# Reading a minibinder interface, edit by edit

The target is a putative bacterial pterin-4-alpha-carbinolamine dehydratase: MSGEERAARPALADRNCRPLPAGTPALTAAECVAHLAALPGWAIDGERLTREIRLPDFARALALVNAIGVLAEAEDHHPDIALSWGRVGVSLWTHSVGGLSENDFILAAKIEALPR

The starting design is a 72-residue minibinder: GPDGRDRDYTELEVRGVLMGVVFDENGKPVRVYAIRDEEDREEALAYAKKRLALTPAARARIERFLREAKAQ

Computed backbone of the complex, before any changes:
Amino acid sequence: MSGEERAARPALADRNCRPLPAGTPALTAAECVAHLAALPGWAIDGERLTREIRLPDFARALALVNAIGVLAEAEDHHPDIALSWGRVGVSLWTHSVGGLSENDFILAAKIEALPR
Amino acid sequence: GPDGRDRDYTELEVRGVLMGVVFDENGKPVRVYAIRDEEDREEALAYAKKRLALTPAARARIERFLREAKAQ
Repeated sequence: MSGEERAARPALADRNCRPLPAGTPALTAAECVAHLAALPGWAIDGERLTREIRLPDFARALALVNAIGVLAEAEDHHPDIALSWGRVGVSLWTHSVGGLSENDFILAAKIEALPR
Repeated sequence: GPDGRDRDYTELEVRGVLMGVVFDENGKPVRVYAIRDEEDREEALAYAKKRLALTPAARARIERFLREAKAQ
């Protein structure tokens, strides 16, 4: 479902990642900060959009990683994921633009909406 | 003046969300946090370097970035 089928510009979590045309530029730093406003608890670190998620144990961290994996496959956009006991680290960027794209922010919003 | 900034860290509000931004000595934003609570702010402050004497060019770059972020 594309955002064009909705009555108004939808929240990031309700949008879908799209293939980017060749030559698409990365978002500017200012544009990234504007998108980050939809993602309290997230951070931009250089050219990466990042989130550190703490959980009670390894089993819950692994379950979240698997849910992120299903989501990433569905959106055809894939984060770097770090898993350790009680911890999931997420790092997003878009190689084809050499930085951050709207897809990174869309996927981050969907990740934040996952049940924990 | 510059005595009001004791770190290369600045806060601004964007679309109702408090942002903590850490700048390098050239005025480039190197880390930006979307702050939910005091724990997030404490993380941003711990990451920030001690206060630096910024050149006029670095300050202009910071001001341009903040203006552009608010205009989005």

The site on the target comprises a helix spanning Ala29 to Ala37, a loop around Pro40, and a strand from Ala43 to Asp45. The binder's third strand runs alongside that strand, making backbone hydrogen bonds with target Gly41, Trp42, Ile44 and Gly46. Side chains from the binder's sheet and second helix cover the target helix.

All structures and outcomes here are computed predictions, and none comes from an experiment. Each variant is compared with the baseline, the best design so far.

## The paired strands and their surroundings

What do K28N, A34P and A69V do to the starting design in variant 1?

Result: Predicted affinity increases, and this becomes the baseline. Binder Pro34 keeps alanine's contacts with target Leu36 and Pro40 but loses the backbone hydrogen bonds to Gly41 and Trp42; proline has no amide hydrogen to donate. In the binder's second helix, the larger Val69 reaches target Ala30 as well as Val33, while binder loop residue 28 stays off the interface. The added packing may help, but no edit is isolated.

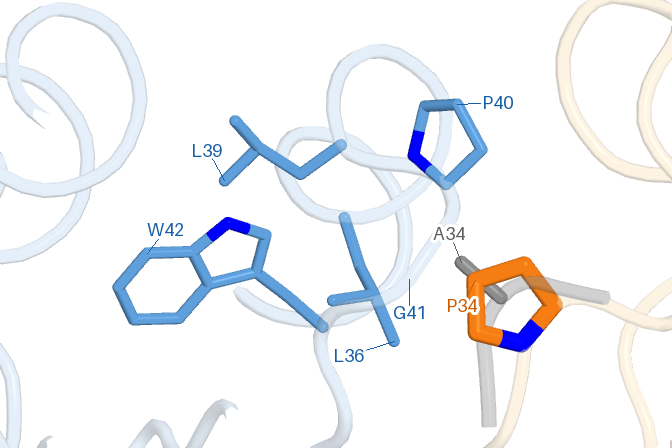
A34P near target Leu36, Pro40, Gly41 and Trp42, with the old side chain gray, the new one orange and target residues blue. Each close-up shows one of several predicted models, with close polar atoms joined by dashes; the text goes by what most predictions agree on, which may be fewer bonds.

How does variant 2 fare with V30Q, V32Y and Q72A?

Result: Predicted affinity is much lower. Both edited strand positions keep their backbone hydrogen bonds, and binder Tyr32 meets target Val33, Leu36 and Ile44 as valine does. At the binder's tip, Ala72 gives up glutamine's contacts with target Ala30, Glu31 and Ala34. That loss, or a poor fit of the bulky tyrosine, could be responsible.

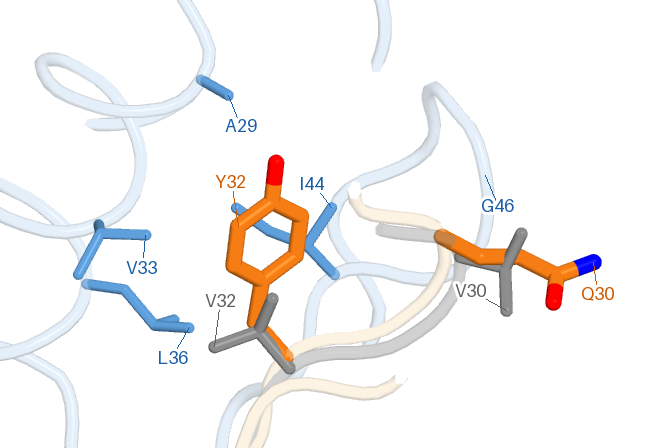
V32Y and V30Q with target Val33, Leu36, Ile44 and Gly46.

What follows from M19I, R31F, Y33K and R61A in variant 3?

Result: The predicted effect is positive, and all four edits carry forward. On the binder's second strand, Ile19 touches target Val33 and Ala37, where methionine touches Leu36 and Ala37. Binder Phe31 trades a salt bridge with target Asp45 for packing across Ala43 and Asp45, so a flat ring may suit this surface. Binder Lys33 still meets target Ala43, and binder position 61 has no lasting contact.

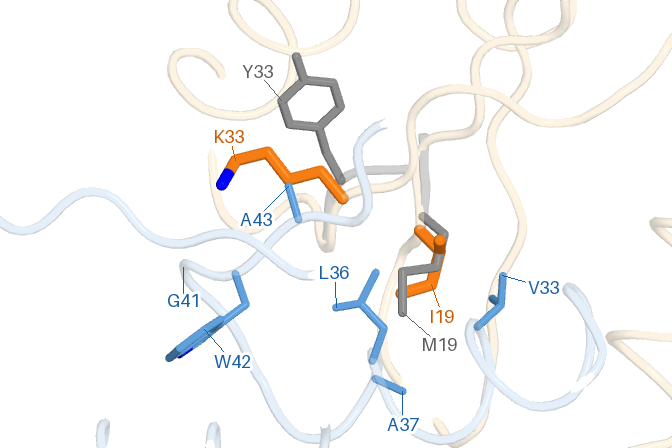
M19I and Y33K with target Val33, Leu36, Ala37 and Ala43.

## The face against the target helix

Where do I19L, F65V and E68K take variant 4?

Result: Predicted affinity decreases sharply, and the binder can no longer be placed reliably. In the baseline, binder Ile19 and Phe65 together cover target Ala29, Val33 and Ala37, while binder Glu68 only grazes target Ala30. Reshaping one hydrophobic side chain and shrinking another plausibly loosens this patch.

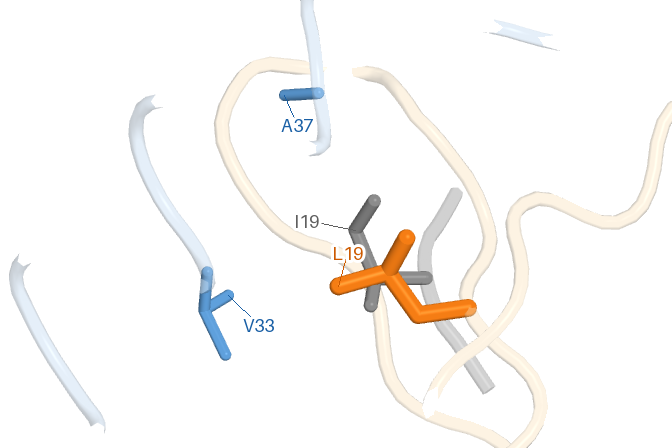
I19L beside target Val33 and Ala37.

What happens when variant 5 pairs I19A with R36N?

Result: The predicted effect is strongly negative, with no dependable bound arrangement. Alanine is probably too short to replace binder Ile19 against target Val33 and Ala37. The second edit replaces binder Arg36, a loop residue resting on target Pro40, so the blame cannot be assigned from this variant alone.

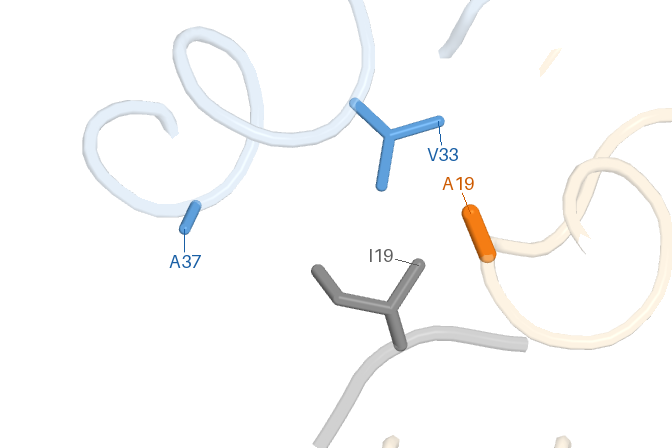
I19A near target Val33 and Ala37, with the variant overlaid on the earlier design's pose.

## The third strand and the flanking helices

Variant 6 carries R7G, F31R, K33E and P34A; which way does it go?

Result: Predicted affinity is lower. Binder Arg31 regains the salt bridge to target Asp45, and binder Ala34 regains the hydrogen bonds to target Gly41 and Trp42. However, the phenyl ring's packing disappears, binder Ile19 leaves target Ala37, and binder Arg36 nears the similarly charged target Arg51. Binder Glu33 still touches target Ala43, and binder position 7 stays clear. Restoring polar bonds does not guarantee a better prediction.

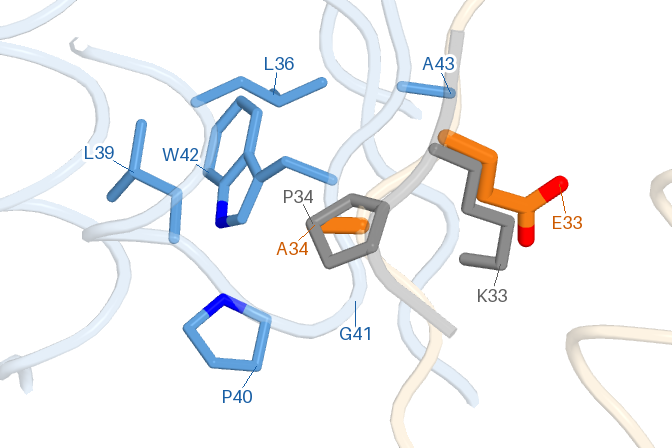
P34A and K33E with target Pro40, Gly41, Trp42 and Ala43.

What is the effect of R15Y, V30T, F65R and Q72Y in variant 7?

Result: Predicted affinity decreases greatly. Binder Arg65 and Tyr72 keep none of their predecessors' contacts with the target helix, and binder Val32 and Val69 both lose target Val33. Binder Tyr15 touches target Ala34 without arginine's hydrogen bond, while binder Thr30 preserves the strand pairing. A charged side chain is probably a poor substitute for phenylalanine over nonpolar target Ala29 and Val33, though the other edits may contribute.

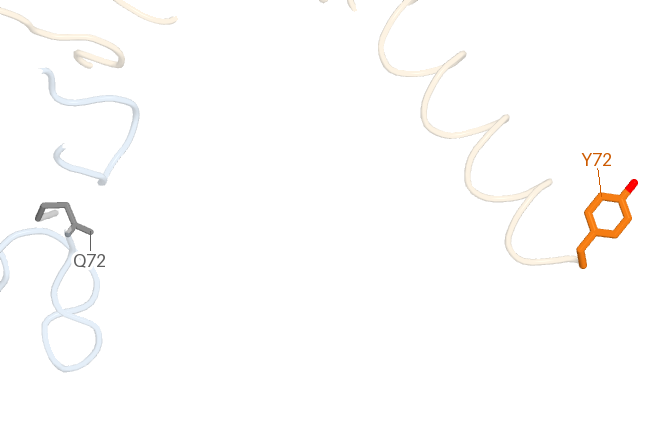
Q72Y, with the old binder overlaid on the new pose and no target residue near enough to draw.

What comes of trimming two side chains with K33A and R36A in variant 8?

Result: Predicted affinity is essentially unchanged, so the baseline stays. Binder Ala33 still reaches target Ala43, while binder Ala36 loses arginine's contact with target Pro40. Neither long, charged side chain appears essential, which points toward I19A as the likelier problem in variant 5.

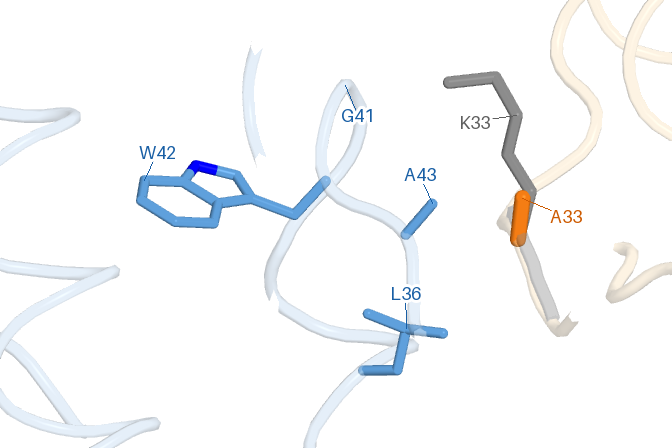
K33A near target Gly41, Trp42 and Ala43.

How does the design respond to Y47E and A53P in variant 9?

Result: Predicted affinity is higher, and both edits join the baseline. Tyr47, in the binder's first helix, touches and hydrogen-bonds to target Asp45, whereas Glu47 has no persistent contact. Binder loop position 53 has none before or after. The contacts do not explain the gain; proline might stiffen the loop, but that is conjecture.

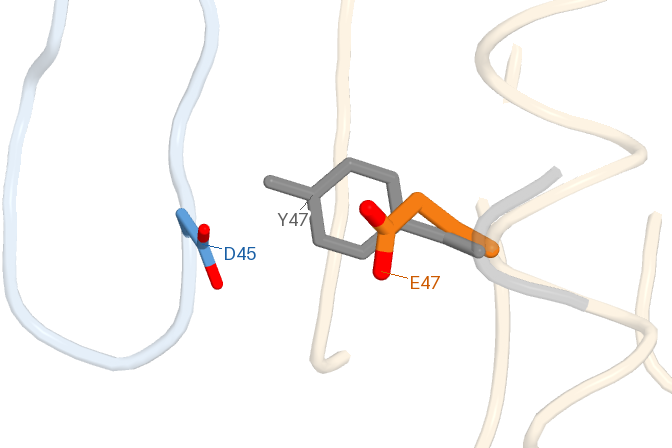
Y47E and target Asp45.

What do K33F, E68H and V69W bring to variant 10?

Result: Predicted affinity is far lower, and the binder's placement becomes uncertain. In the baseline, binder Val69 fits against target Ala30 and Val33, where tryptophan may be too large. Binder Lys33 meets target Ala43 and binder Glu68 skims target Ala30; the rings introduced there could also matter.

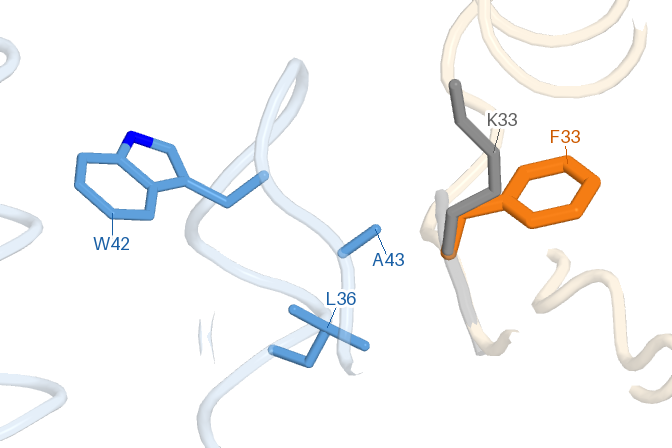
K33F with target Leu36, Trp42 and Ala43.

How do F31R and E68L play out in variant 11?

Result: The predicted effect is negative. Binder Leu68, like glutamate, only brushes target Ala30. The clearer change is at binder position 31, where a salt bridge to target Asp45 replaces packing over Ala43 and Asp45. Exposed salt bridges compete with water, which may explain why the ring is favored here and in variants 3 and 6.

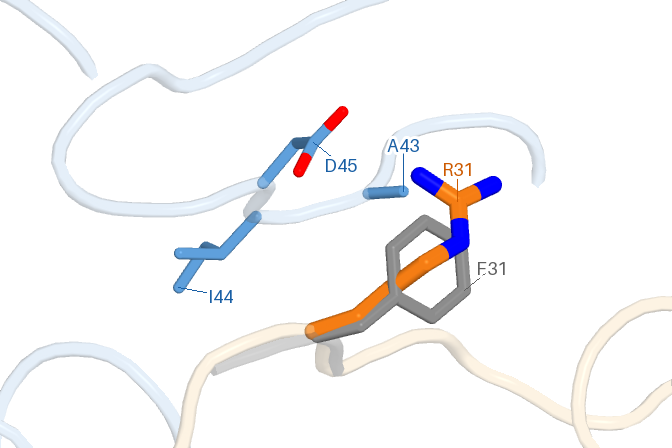
F31R beside target Ala43, Ile44 and Asp45.

## Around target Ala37 and Pro40

Do D6L, V17Q and A57E shift the prediction in variant 12?

Result: Predicted affinity holds about level, and the edits are not kept. On the binder's second strand, Gln17 touches target Ala37 just as valine does, suggesting room for a polar side chain. Binder positions 6, in a loop, and 57, in the second helix, do not engage the target in either form.

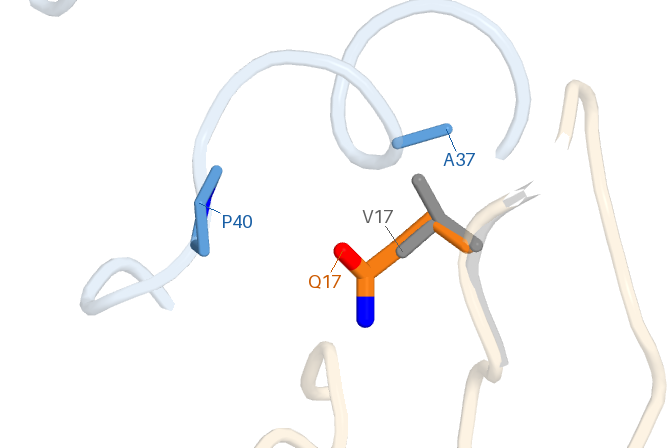
V17Q near target Ala37 and Pro40.

What about R15P, I19Y, R36I and E68V in variant 13?

Result: There is a large decrease in predicted affinity. Binder Tyr19 spreads over target Val33, Leu36 and Ala37 and hydrogen-bonds to the Val33 backbone, while binder Ile36 and Val68 meet target Pro40 and Ala30, respectively. Yet binder Pro15 loses arginine's hold on target Ala34, binder Val14 loses target Ala37, and binder Gln72 exchanges target Glu31 and Ala34 for a hydrogen bond to Ala30. The large ring may gain contacts at its neighbors' expense, or proline may distort the loop.

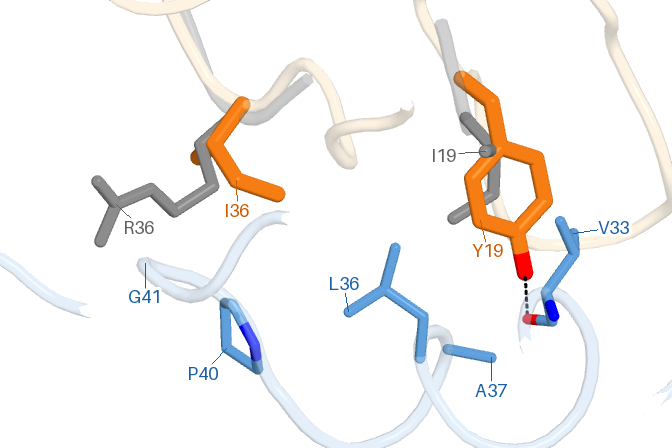
I19Y and R36I with target Val33, Leu36, Ala37 and Pro40.

Where does variant 14 land with N28K, P34A, A44T and E68A?

Result: The predicted effect is roughly neutral, leaving the baseline in place. Binder Ala34 recovers the backbone bonds to target Gly41 and Trp42, but binder Arg15 and Val32 lose some packing on the target helix, perhaps offsetting them. Binder positions 28 and 44 remain out of contact, and 68 remains marginal. Undoing two edits of variant 1 costs little here, hinting that A69V matters most in that trio.

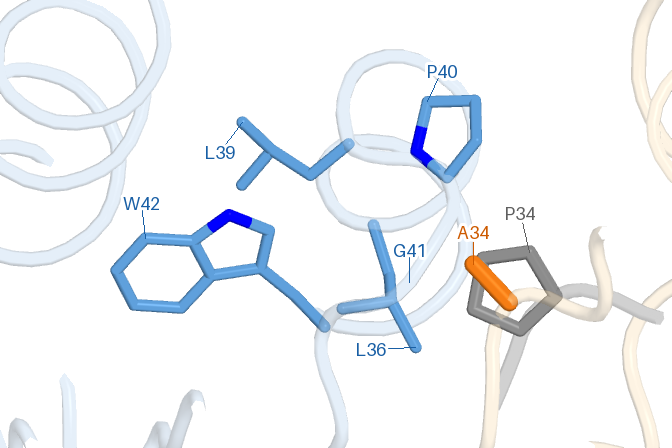
P34A with target Leu36, Pro40, Gly41 and Trp42.

What happens with V14I, I19M, R36M and E68H in variant 15?

Result: Predicted affinity decreases steeply, and no trustworthy pose emerges. Binder Val14, on the first strand, and Ile19 both rest against target Ala37 in the baseline, while binder positions 36 and 68 seem peripheral. Methionine at 19 is compatible with the starting interface, so the trouble may lie in the combination, perhaps crowding with the larger Ile14.

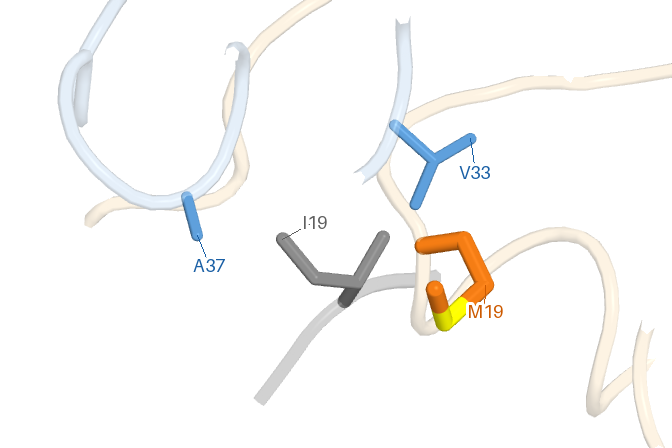
I19M near target Val33 and Ala37, with the variant superimposed on the earlier design's pose.

How does variant 16, with G4L and V17Q, compare?

Result: Predicted affinity is about the same, and the baseline stands. Binder Gln17 again keeps valine's contact with target Ala37, and binder loop position 4 stays away from the site. Binder Arg15 loses its hydrogen bond to target Ala34, suggesting that this bond is dispensable.

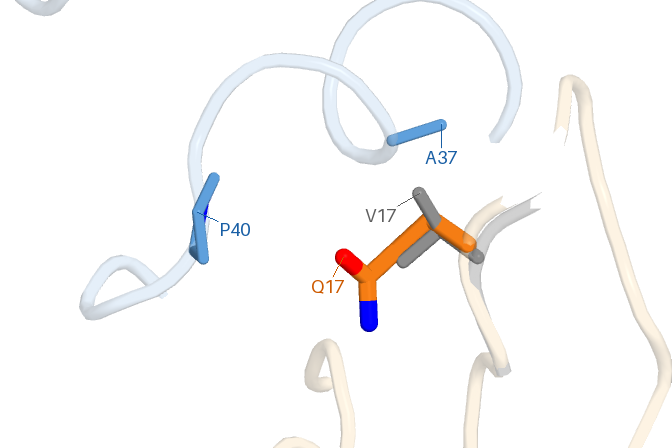
V17Q beside target Ala37 and Pro40.

## The strand edge and the binder's loops

What do D8S, F31R, K33E and P34A do in variant 17?

Result: The predicted effect is strongly negative. As in variant 6, binder Arg31 and Ala34 restore polar bonds, the ring's packing is lost, and binder Ile19 leaves target Ala37. Binder Glu33 keeps target Ala43, binder Arg36 approaches target Arg51, and binder position 8 stays uninvolved. The salt bridge from binder Glu39 to target Arg54 seen in variant 6 is not gained, but the baselines also differ, so the larger drop has no clear cause.

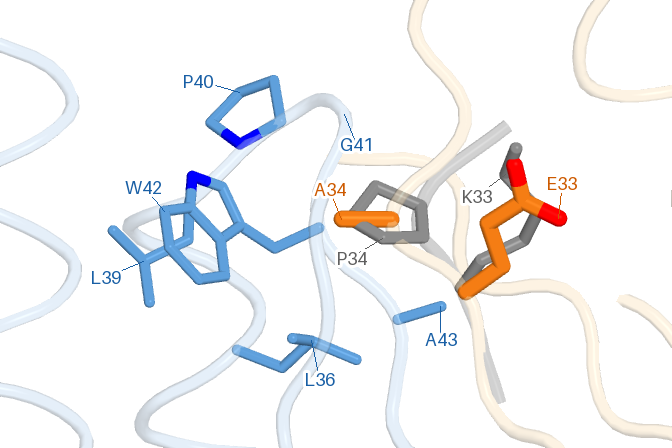
P34A and K33E near target Pro40, Gly41, Trp42 and Ala43.

What changes with D8N and I35L in variant 18?

Result: Predicted affinity shows no clear change, and neither edit is retained. Both are conservative swaps in binder loops, without sustained target contact before or after. Binder Arg36 nears target Arg51 here too, so that repulsion alone is unlikely to explain variants 6 and 17.

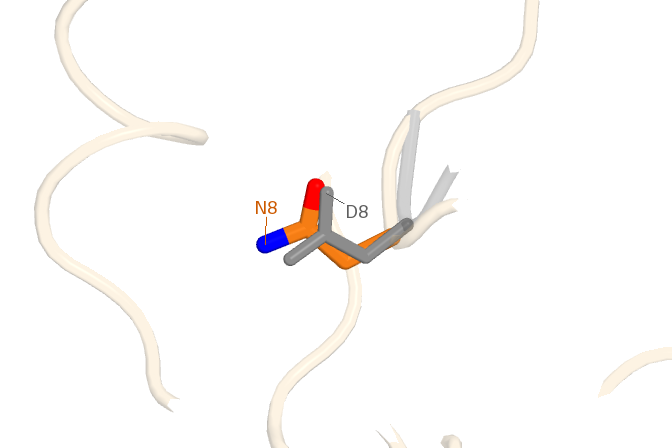
D8N, with no target residue close enough to show.

## The whole interface

The best design combines K28N, A34P and A69V from variant 1, M19I, R31F, Y33K and R61A from variant 3, and Y47E and A53P from variant 9. Its predicted affinity is much higher than the starting design's, and its interface is modelled with confidence.

Its sequence is: GPDGRDRDYTELEVRGVLIGVVFDENGNPVFVKPIRDEEDREEALAEAKKRLPLTPAARAAIERFLREVKAQ

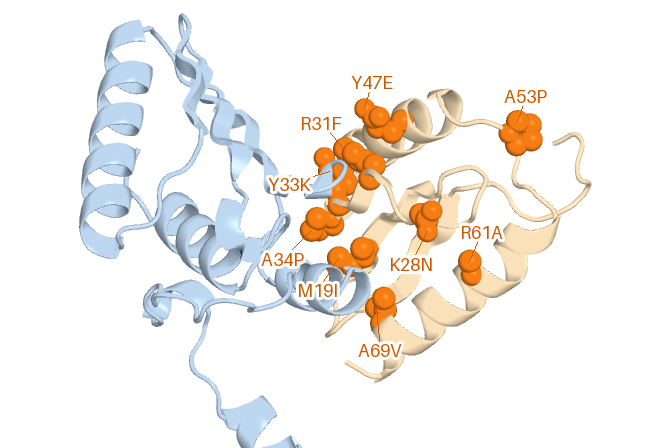
The final complex, with the target pale blue, the binder pale orange and side chains that differ from the start as orange spheres.

The predictions favor strand pairing backed by closely fitted hydrophobic side chains. Binder Val30 and Val32 supply backbone hydrogen bonds to target Gly46 and Ile44, and designs with phenylalanine at binder position 31, over target Ala43 and Asp45, consistently outperform their arginine counterparts.

Against the target helix, the favored binder residues are compact, branched ones at 14, 19, 32 and 69, an aromatic ring at 65, and glutamine at 72. Binder positions 17, 33, 34 and 36 appear more forgiving, accepting glutamine at 17 and alanine at the others.

The predictions argue against replacing binder Ile19, placing large rings at 32 or 69, shrinking or charging position 65, and giving up the contacts of Gln72. Because every variant combines edits, these preferences remain inferences, but together they favor preserving the fit around target Val33 and Ala37 over adding polar bonds.